A tyrosine near the start of the target's chain marks this site, offering a ring to lie against and a hydroxyl for hydrogen bonding. It belongs to a DUF4149 domain-containing protein from Filobasidium floriforme and adjoins a largely hydrophobic helical surface. The binder is a 76-residue, three-helix miniprotein. Every structure and outcome here is a model's prediction, untested by experiment.

Target sequence: MPRSNLAFYLHGILALPPFFNFFALSFNPDRLPRSQTGHILRNYAFLLLSTSVVTFVHLANQTLGIEQRVKDGRMALALSIYHVAPIWRAIARITGGEAVWTKEMGGPGVHLGTHLVVMAVLLKKGLMMD

Starting binder: NNDPDNPDSPAGRALRRLIRATLRFLALFPPREGDVEDLKIVLRIVEAMIPGASPAVRPGVEGIRDFLRAQLRRLA

Here is the predicted structure of the unmutated complex.
Amino acid sequence: MPRSNLAFYLHGILALPPFFNFFALSFNPDRLPRSQTGHILRNYAFLLLSTSVVTFVHLANQTLGIEQRVKDGRMALALSIYHVAPIWRAIARITGGEAVWTKEMGGPGVHLGTHLVVMAVLLKKGLMMD
Amino acid sequence: NNDPDNPDSPAGRALRRLIRATLRFLALFPPREGDVEDLKIVLRIVEAMIPGASPAVRPGVEGIRDFLRAQLRRLA
């Protein structure tokens, strides 16, 4: 049976706008609020963790000859880890008094909702492993 | 020190090159017919992002939208 790739398309495609945004911001670092440094470091730390988990999942999959559904699930679990940090940042922006909805990429409410949905879809796919 | 919102600035040119490279990379992994319903969901979300995108980033989000639309037309 073909399996839905929604989790992977959501994660892969929806990561690209923030990637462009952070690349653009790197040319004007003075635009970053000083309170955001810790959140950016945490985003990077969780990204490194997620890529490390992907690497070990890949190594394990090479040696075990396991079913594609299980490989996809393990990959989805590894990718879900990344979303913890953007969710944390979005919550911090809202509790810090920022408007939930803004025109800049939809504001922290859109980011919170998007990352929660993507994380949930990835977790669902991963928890359907045998 | 330079403004990526200005497409003629060094930062603006670098970002546009990065966007083009990213879109070329996406084209190397064309979606399959079984992905059509998934792409429709993702496209709807990407379209919703465009009004909130900065002048620097908007061409990238629009490029993703155009890629998804082209793939859906190809698979129709």

Each mutant is made from the running best, initially the starting binder, and compared with it. Substitutions are always in the binder.

What is the expected binding outcome of A11L with G52Y? Probably improved binding, and this mutant becomes the running best. In the first helix, leucine keeps alanine's contact with target F27 and offers the ring more nonpolar surface. In the second, glycine's backbone hydrogen bond to target M105 disappears, and the tyrosine finds no steady partner. The leucine is a plausible source of the gain, but the two effects cannot be separated.

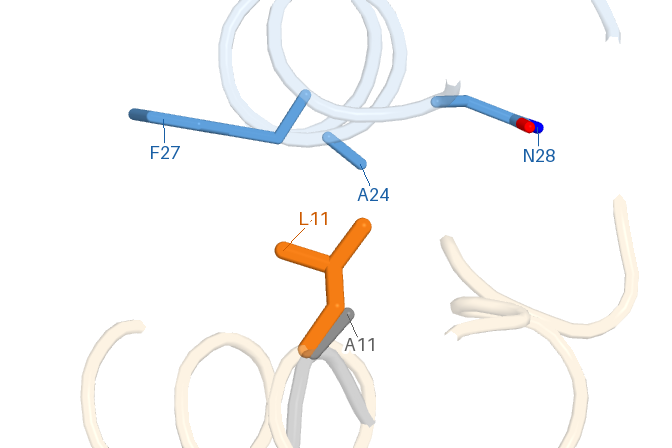
A11L near target A24, F27 and N28, with the old side chain gray, the new one orange and target residues blue. Dashes in these pictures mark polar contacts in a single prediction; only those that persist from model to model count as bonds in the text.

Would V42M with V57S make the binder stick better? No, predicted binding is worse. In the second helix, methionine keeps valine's contacts with target Y9, L10 and I13 and adds L6 and L14. In the third, serine only grazes target P17, F20 and N21, where valine sat snugly. Lost hydrophobic packing may outweigh the methionine's reach, or the longer side chain may itself crowd its neighbours.

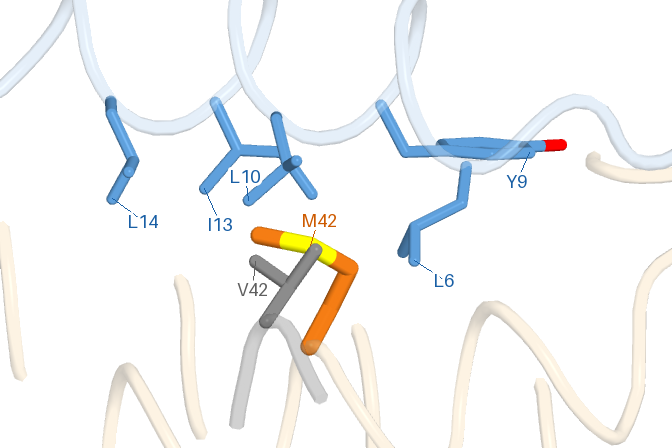
V42M among target L6, Y9, L10, I13 and L14.

What happens to binding when the binder carries N1P? It probably stays level, so the running best is unchanged. Neither asparagine nor proline at the tip of the chain makes lasting contact with the target, which likely explains the indifference.

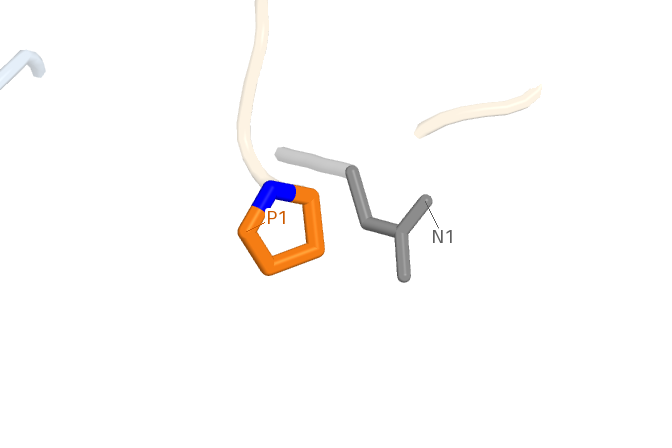
N1P, with no target residue close enough to be drawn.

How does M49W fare? Predicted binding is about the same, and the substitution is not kept. Methionine in the second helix rests on target P17, while tryptophan also covers L14 and P18. Elsewhere, binder L26 loses target I13. There seems to be room for a large ring here, but no net reward.

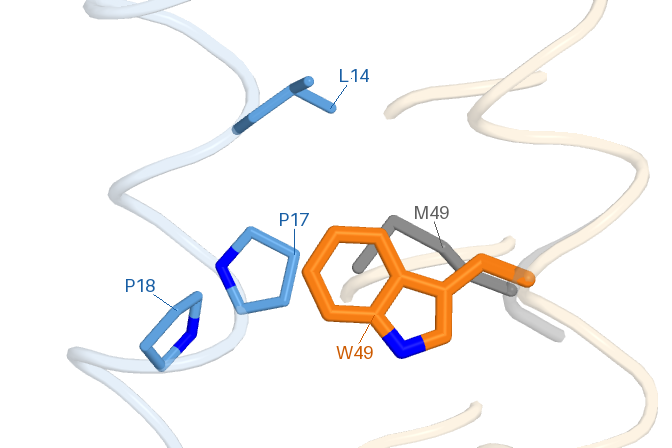
M49W beside target L14, P17 and P18.

Is binding impaired by I45Q with I64W? Yes, severely in the prediction, which yields no reliable complex. Binder I45 in the second helix had rested on target L14, and I64 in the third on L16 and P17. Glutamine brings a polar amide to a greasy patch and tryptophan demands much more room, so either could be responsible.

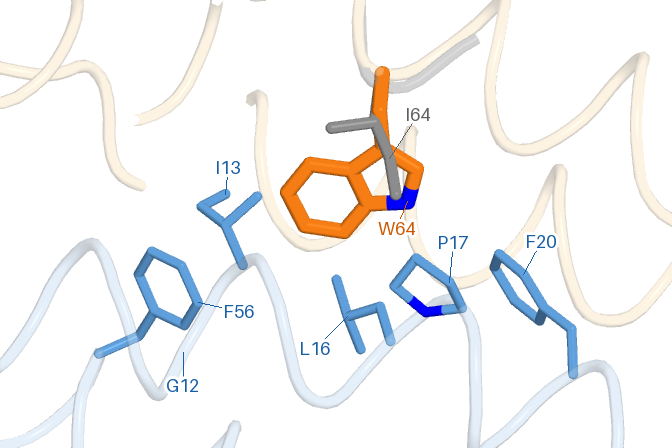
I64W overlaid on the earlier design's pose, near target I13, L16, P17 and F20.

What is expected of D38K with I45Y? Probably much weaker binding, with the binder's placement uncertain. In the second helix, D38 had hydrogen-bonded to target S4 and the backbone of N5 and L6. Aspartate is well suited to accepting bonds from backbone NH groups, which lysine cannot do. Tyrosine may also be too bulky for isoleucine's place against target L14.

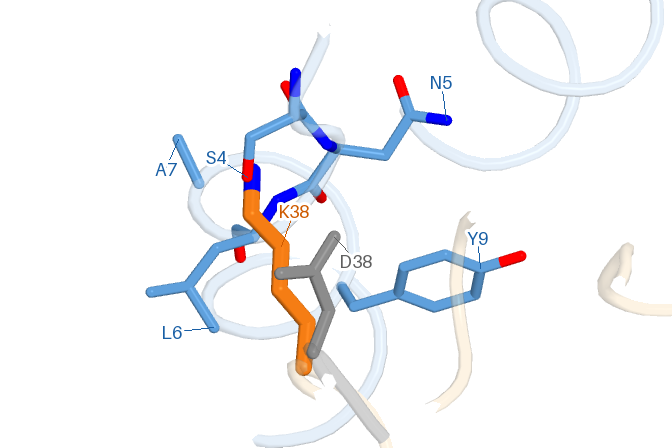
D38K overlaid on the earlier design's pose, near target S4, N5 and L6.

Does D38L with I64S tighten the binder's hold? No, the modelled hold is far weaker. Leucine touches target N5 and L6 but forms none of aspartate's hydrogen bonds. Serine at 64 hardly reaches target I13, L16 and P17, giving up isoleucine's packing on the last two. A polar anchor and a hydrophobic contact go together, and both losses may matter.

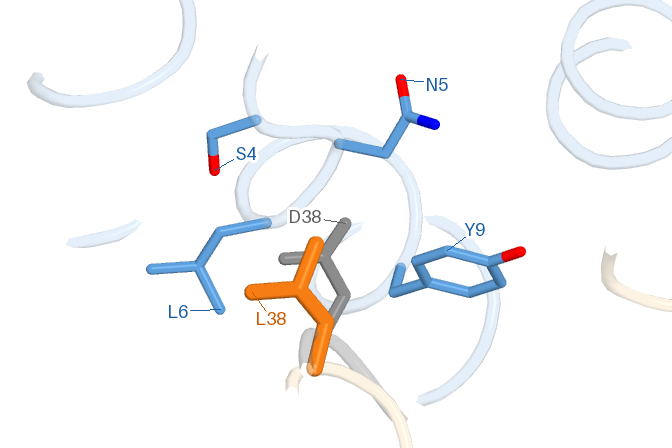
D38L near target S4, N5, L6 and Y9, with the old binder overlaid on the new pose.

What does D35N do to binding? Binding probably improves, and this mutant is the new running best. In the loop before the second helix, aspartate hydrogen-bonded to target N5 and Y9. Asparagine keeps the N5 bond, gives up the Y9 bond and lies against both residues. Binder Y52 also forms a backbone bond to target M105. A neutral amide may be easier to bury here than a charged carboxylate.

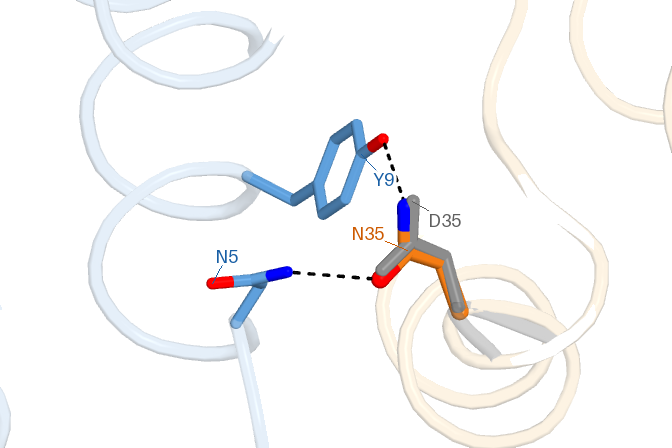
D35N beside target N5 and Y9, with the old binder overlaid on the new pose.

What is the verdict on R32F? Predicted binding falls sharply. From the same loop, arginine hydrogen-bonds to the backbone of target L59, A60 and Q62, around the end of a helix, where exposed carbonyls typically welcome a positive donor. Phenylalanine lies against target Y9 and F56 instead, and that aromatic packing apparently cannot replace the bonds.

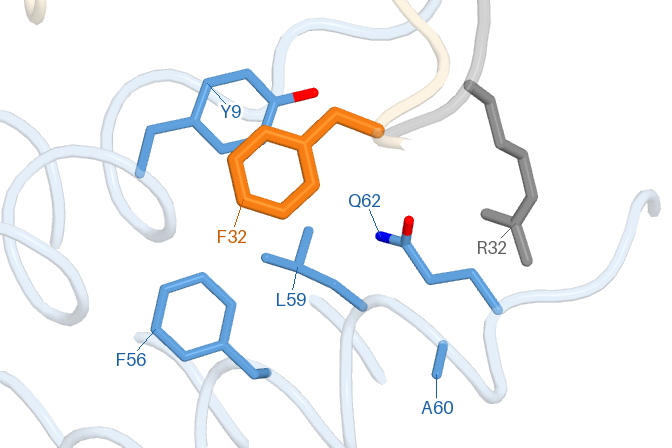
R32F with target Y9, F56, L59, A60 and Q62.

Does binding suffer with T22Y and G34V? Yes, heavily, according to the model. Threonine in the first helix fits against target L16 and F20. Tyrosine keeps L16, leaves F20 and reaches target L49, S52 and V53, hydrogen-bonding to S52. At loop position 34, glycine and valine both merely brush the target. Binder L26 and F29 lose contacts, suggesting that the big ring displaces its neighbours, though valine could also strain the loop.

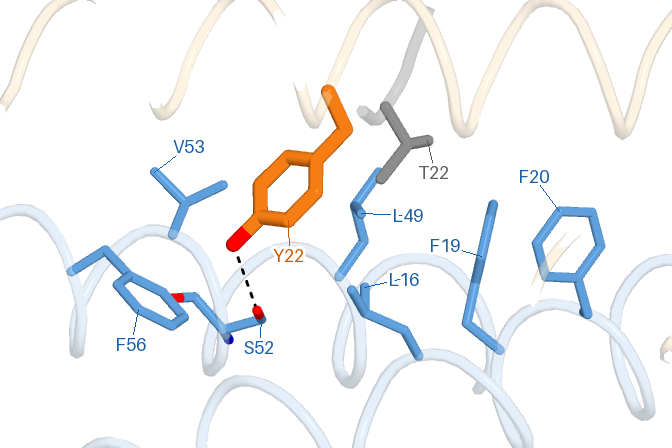
T22Y among target L16, F20, L49, S52 and V53.

What outcome is expected from L26R with F29W? Probably greatly diminished binding. Leucine in the first helix had nestled against target I13, L16 and F56, whereas arginine finds no stable contact. In the following loop, tryptophan keeps target F56 but trades V57 and A60 for Y9 and I13. A charge facing this hydrophobic patch is a likely cost, and the larger ring may add to it.

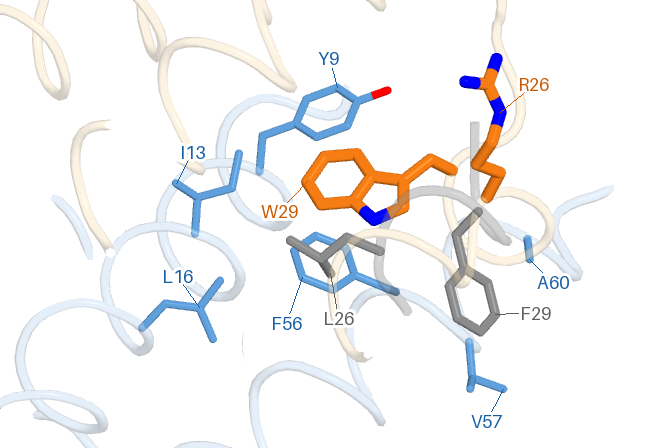
L26R and F29W near target Y9, I13, L16, F56, V57 and A60.

Will L11N help the binder stick? No, it is predicted to bind far less well. Leucine at this point touches both A24 and F27 of the target, and asparagine retains only F27. The amide probably makes a poor partner for this nonpolar surface, and asparagine is also less comfortable in a helix than leucine or the original alanine.

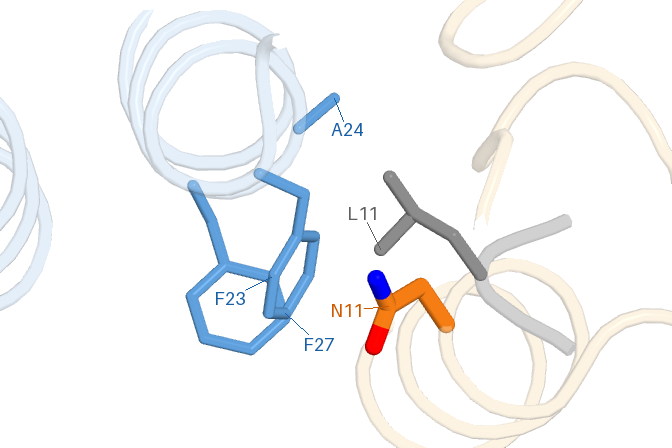
L11N beside target F23, A24 and F27.

What happens with P4L and F25L together? Binding probably improves, and both are carried into the running best. Leucine in the opening loop touches target A24, as proline did, and leucine in the first helix touches target V53, as phenylalanine did. Binder T22 gains target F19, while binder L15 loses target F20. These small shifts neither explain the gain nor assign it to one substitution.

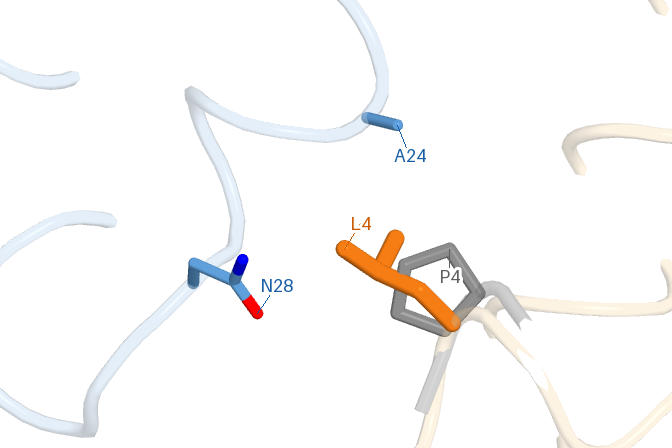
P4L near target A24 and N28.

How does the pair F29L and R32V turn out? Computed binding is badly impaired. Leucine at 29 keeps target F56 but lets go of target V57. Valine at 32 touches target Y9 and cannot make arginine's backbone bonds, and binder N35 loses its bond to target N5. This fits the picture from R32F, although the smaller residue at 29 may contribute.

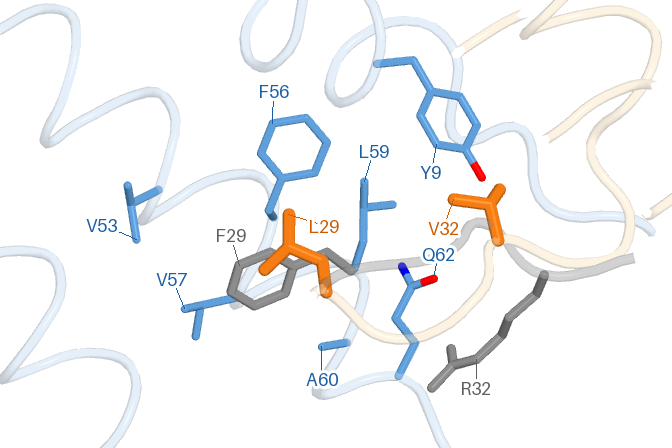
F29L and R32V near target Y9, F56, V57, L59, A60 and Q62.

Is binding harmed by F29Q with R32Y? Yes, the predicted harm is large, and no dependable binding arrangement emerges. Glutamine replaces the ring that covered target F56 and V57, and tyrosine lacks the charge and multiple donors that arginine offered the backbone of target L59, A60 and Q62. The loop plausibly loses both kinds of grip.

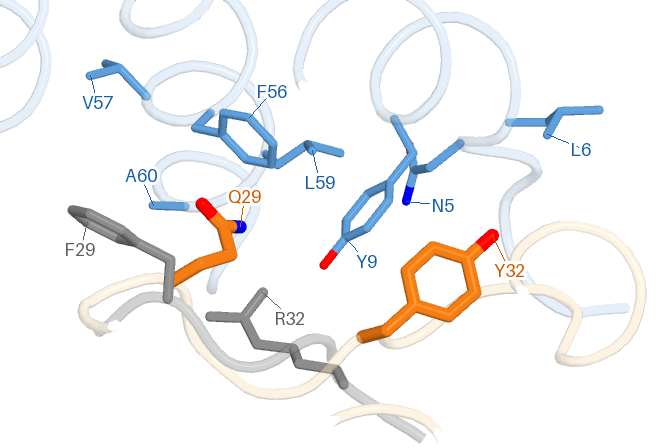
F29Q and R32Y near target Y9, F56, V57, L59 and A60.

What is the expected effect of T22V with D38W? Probably far weaker binding, again without a trustworthy model of the complex. Valine is about the size of the threonine that touched target L16, F19 and F20. Tryptophan is the more drastic change, putting a bulky ring where aspartate bonded to target S4, N5 and L6. That makes it the likelier cause, though neither is tried alone.

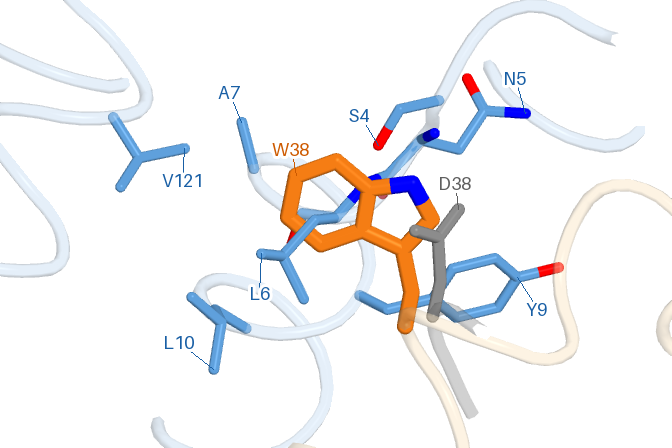
D38W overlaid on the earlier design's pose, near target S4, N5, L6 and Y9.

Does L25A make for a better binder? No, predicted binding stays roughly where it was, and the running best keeps its leucine. Alanine is too short to maintain the contact with target V53, which therefore seems to contribute little.

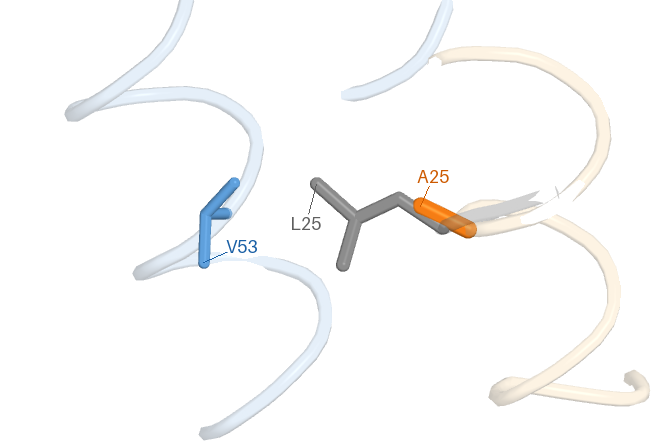
L25A facing target V53.

What follows when the binder carries N35H and Y52K? Binding probably deteriorates greatly. Histidine keeps the hydrogen bond to target N5 and adds bonds to Y9 and Q62. Lysine loses tyrosine's packing on target K103 and M105, along with the backbone bond to M105, and may be repelled by K103. Binder R32 also loses its bond to target A60, so histidine could be disturbing the loop despite its new partners.

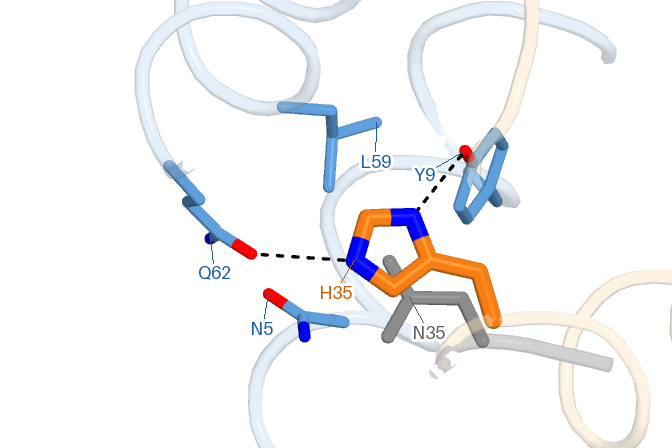
N35H near target N5, Y9, L59 and Q62, with the old binder overlaid on the new pose.

Is binding weakened by L39E? Yes, in the prediction, so it is not kept. Leucine in the second helix lies against target Y9, and glutamate stays there while adding a hydrogen bond. Binder R32, however, loses its bonds to target A60 and Q62. The new charge may be costly to bury, or may draw the arginine away.

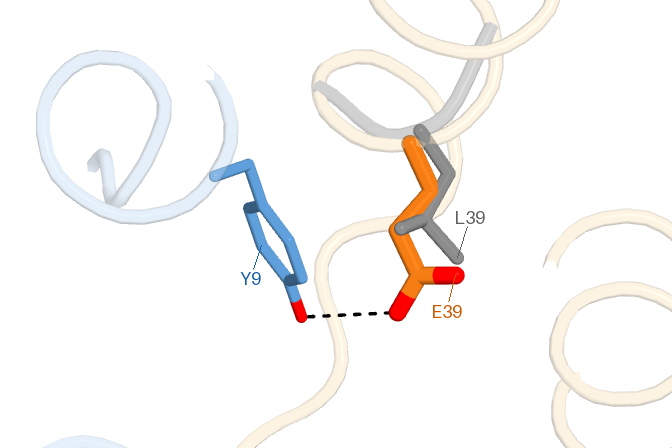
L39E beside target Y9.

The best design overall carries P4L, A11L, F25L, D35N and G52Y. It is predicted to bind far better than the starting binder, with a confidently modelled interface.

Final binder: NNDLDNPDSPLGRALRRLIRATLRLLALFPPREGNVEDLKIVLRIVEAMIPYASPAVRPGVEGIRDFLRAQLRRLA

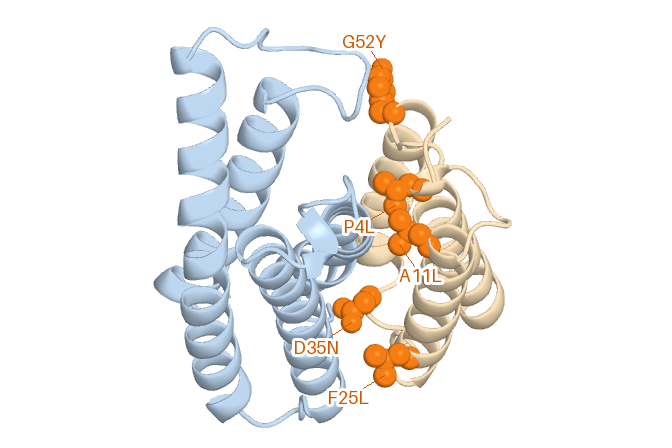
The final complex, with the target pale blue, the binder pale orange and side chains that differ from the start as orange spheres.

What does this target want from a binder? The predictions favor a close-fitting hydrophobic face with polar anchors at one end. The anchors are binder R32, bonding to the backbone of target L59, A60 and Q62; a neutral N35 beside target N5 and Y9; and D38, bonding to target S4, N5 and L6. On the face, they favor leucine at 11 against target F27 and at 39 against target Y9.

Evidence for D38 and the remaining positions comes from paired substitutions and is less certain. It favors a compact residue at binder 22, aliphatic side chains at 26, 42, 45, 57 and 64 along target L10 to F20, phenylalanine at 29 over target F56 and V57, and tyrosine over lysine at 52 near target M105. Binder positions 1, 25 and 49 tolerate the changes tried. The predictions argue against replacing the anchors with hydrophobic residues, putting polar or charged groups on the nonpolar face, and assuming that extra contacts mean tighter binding.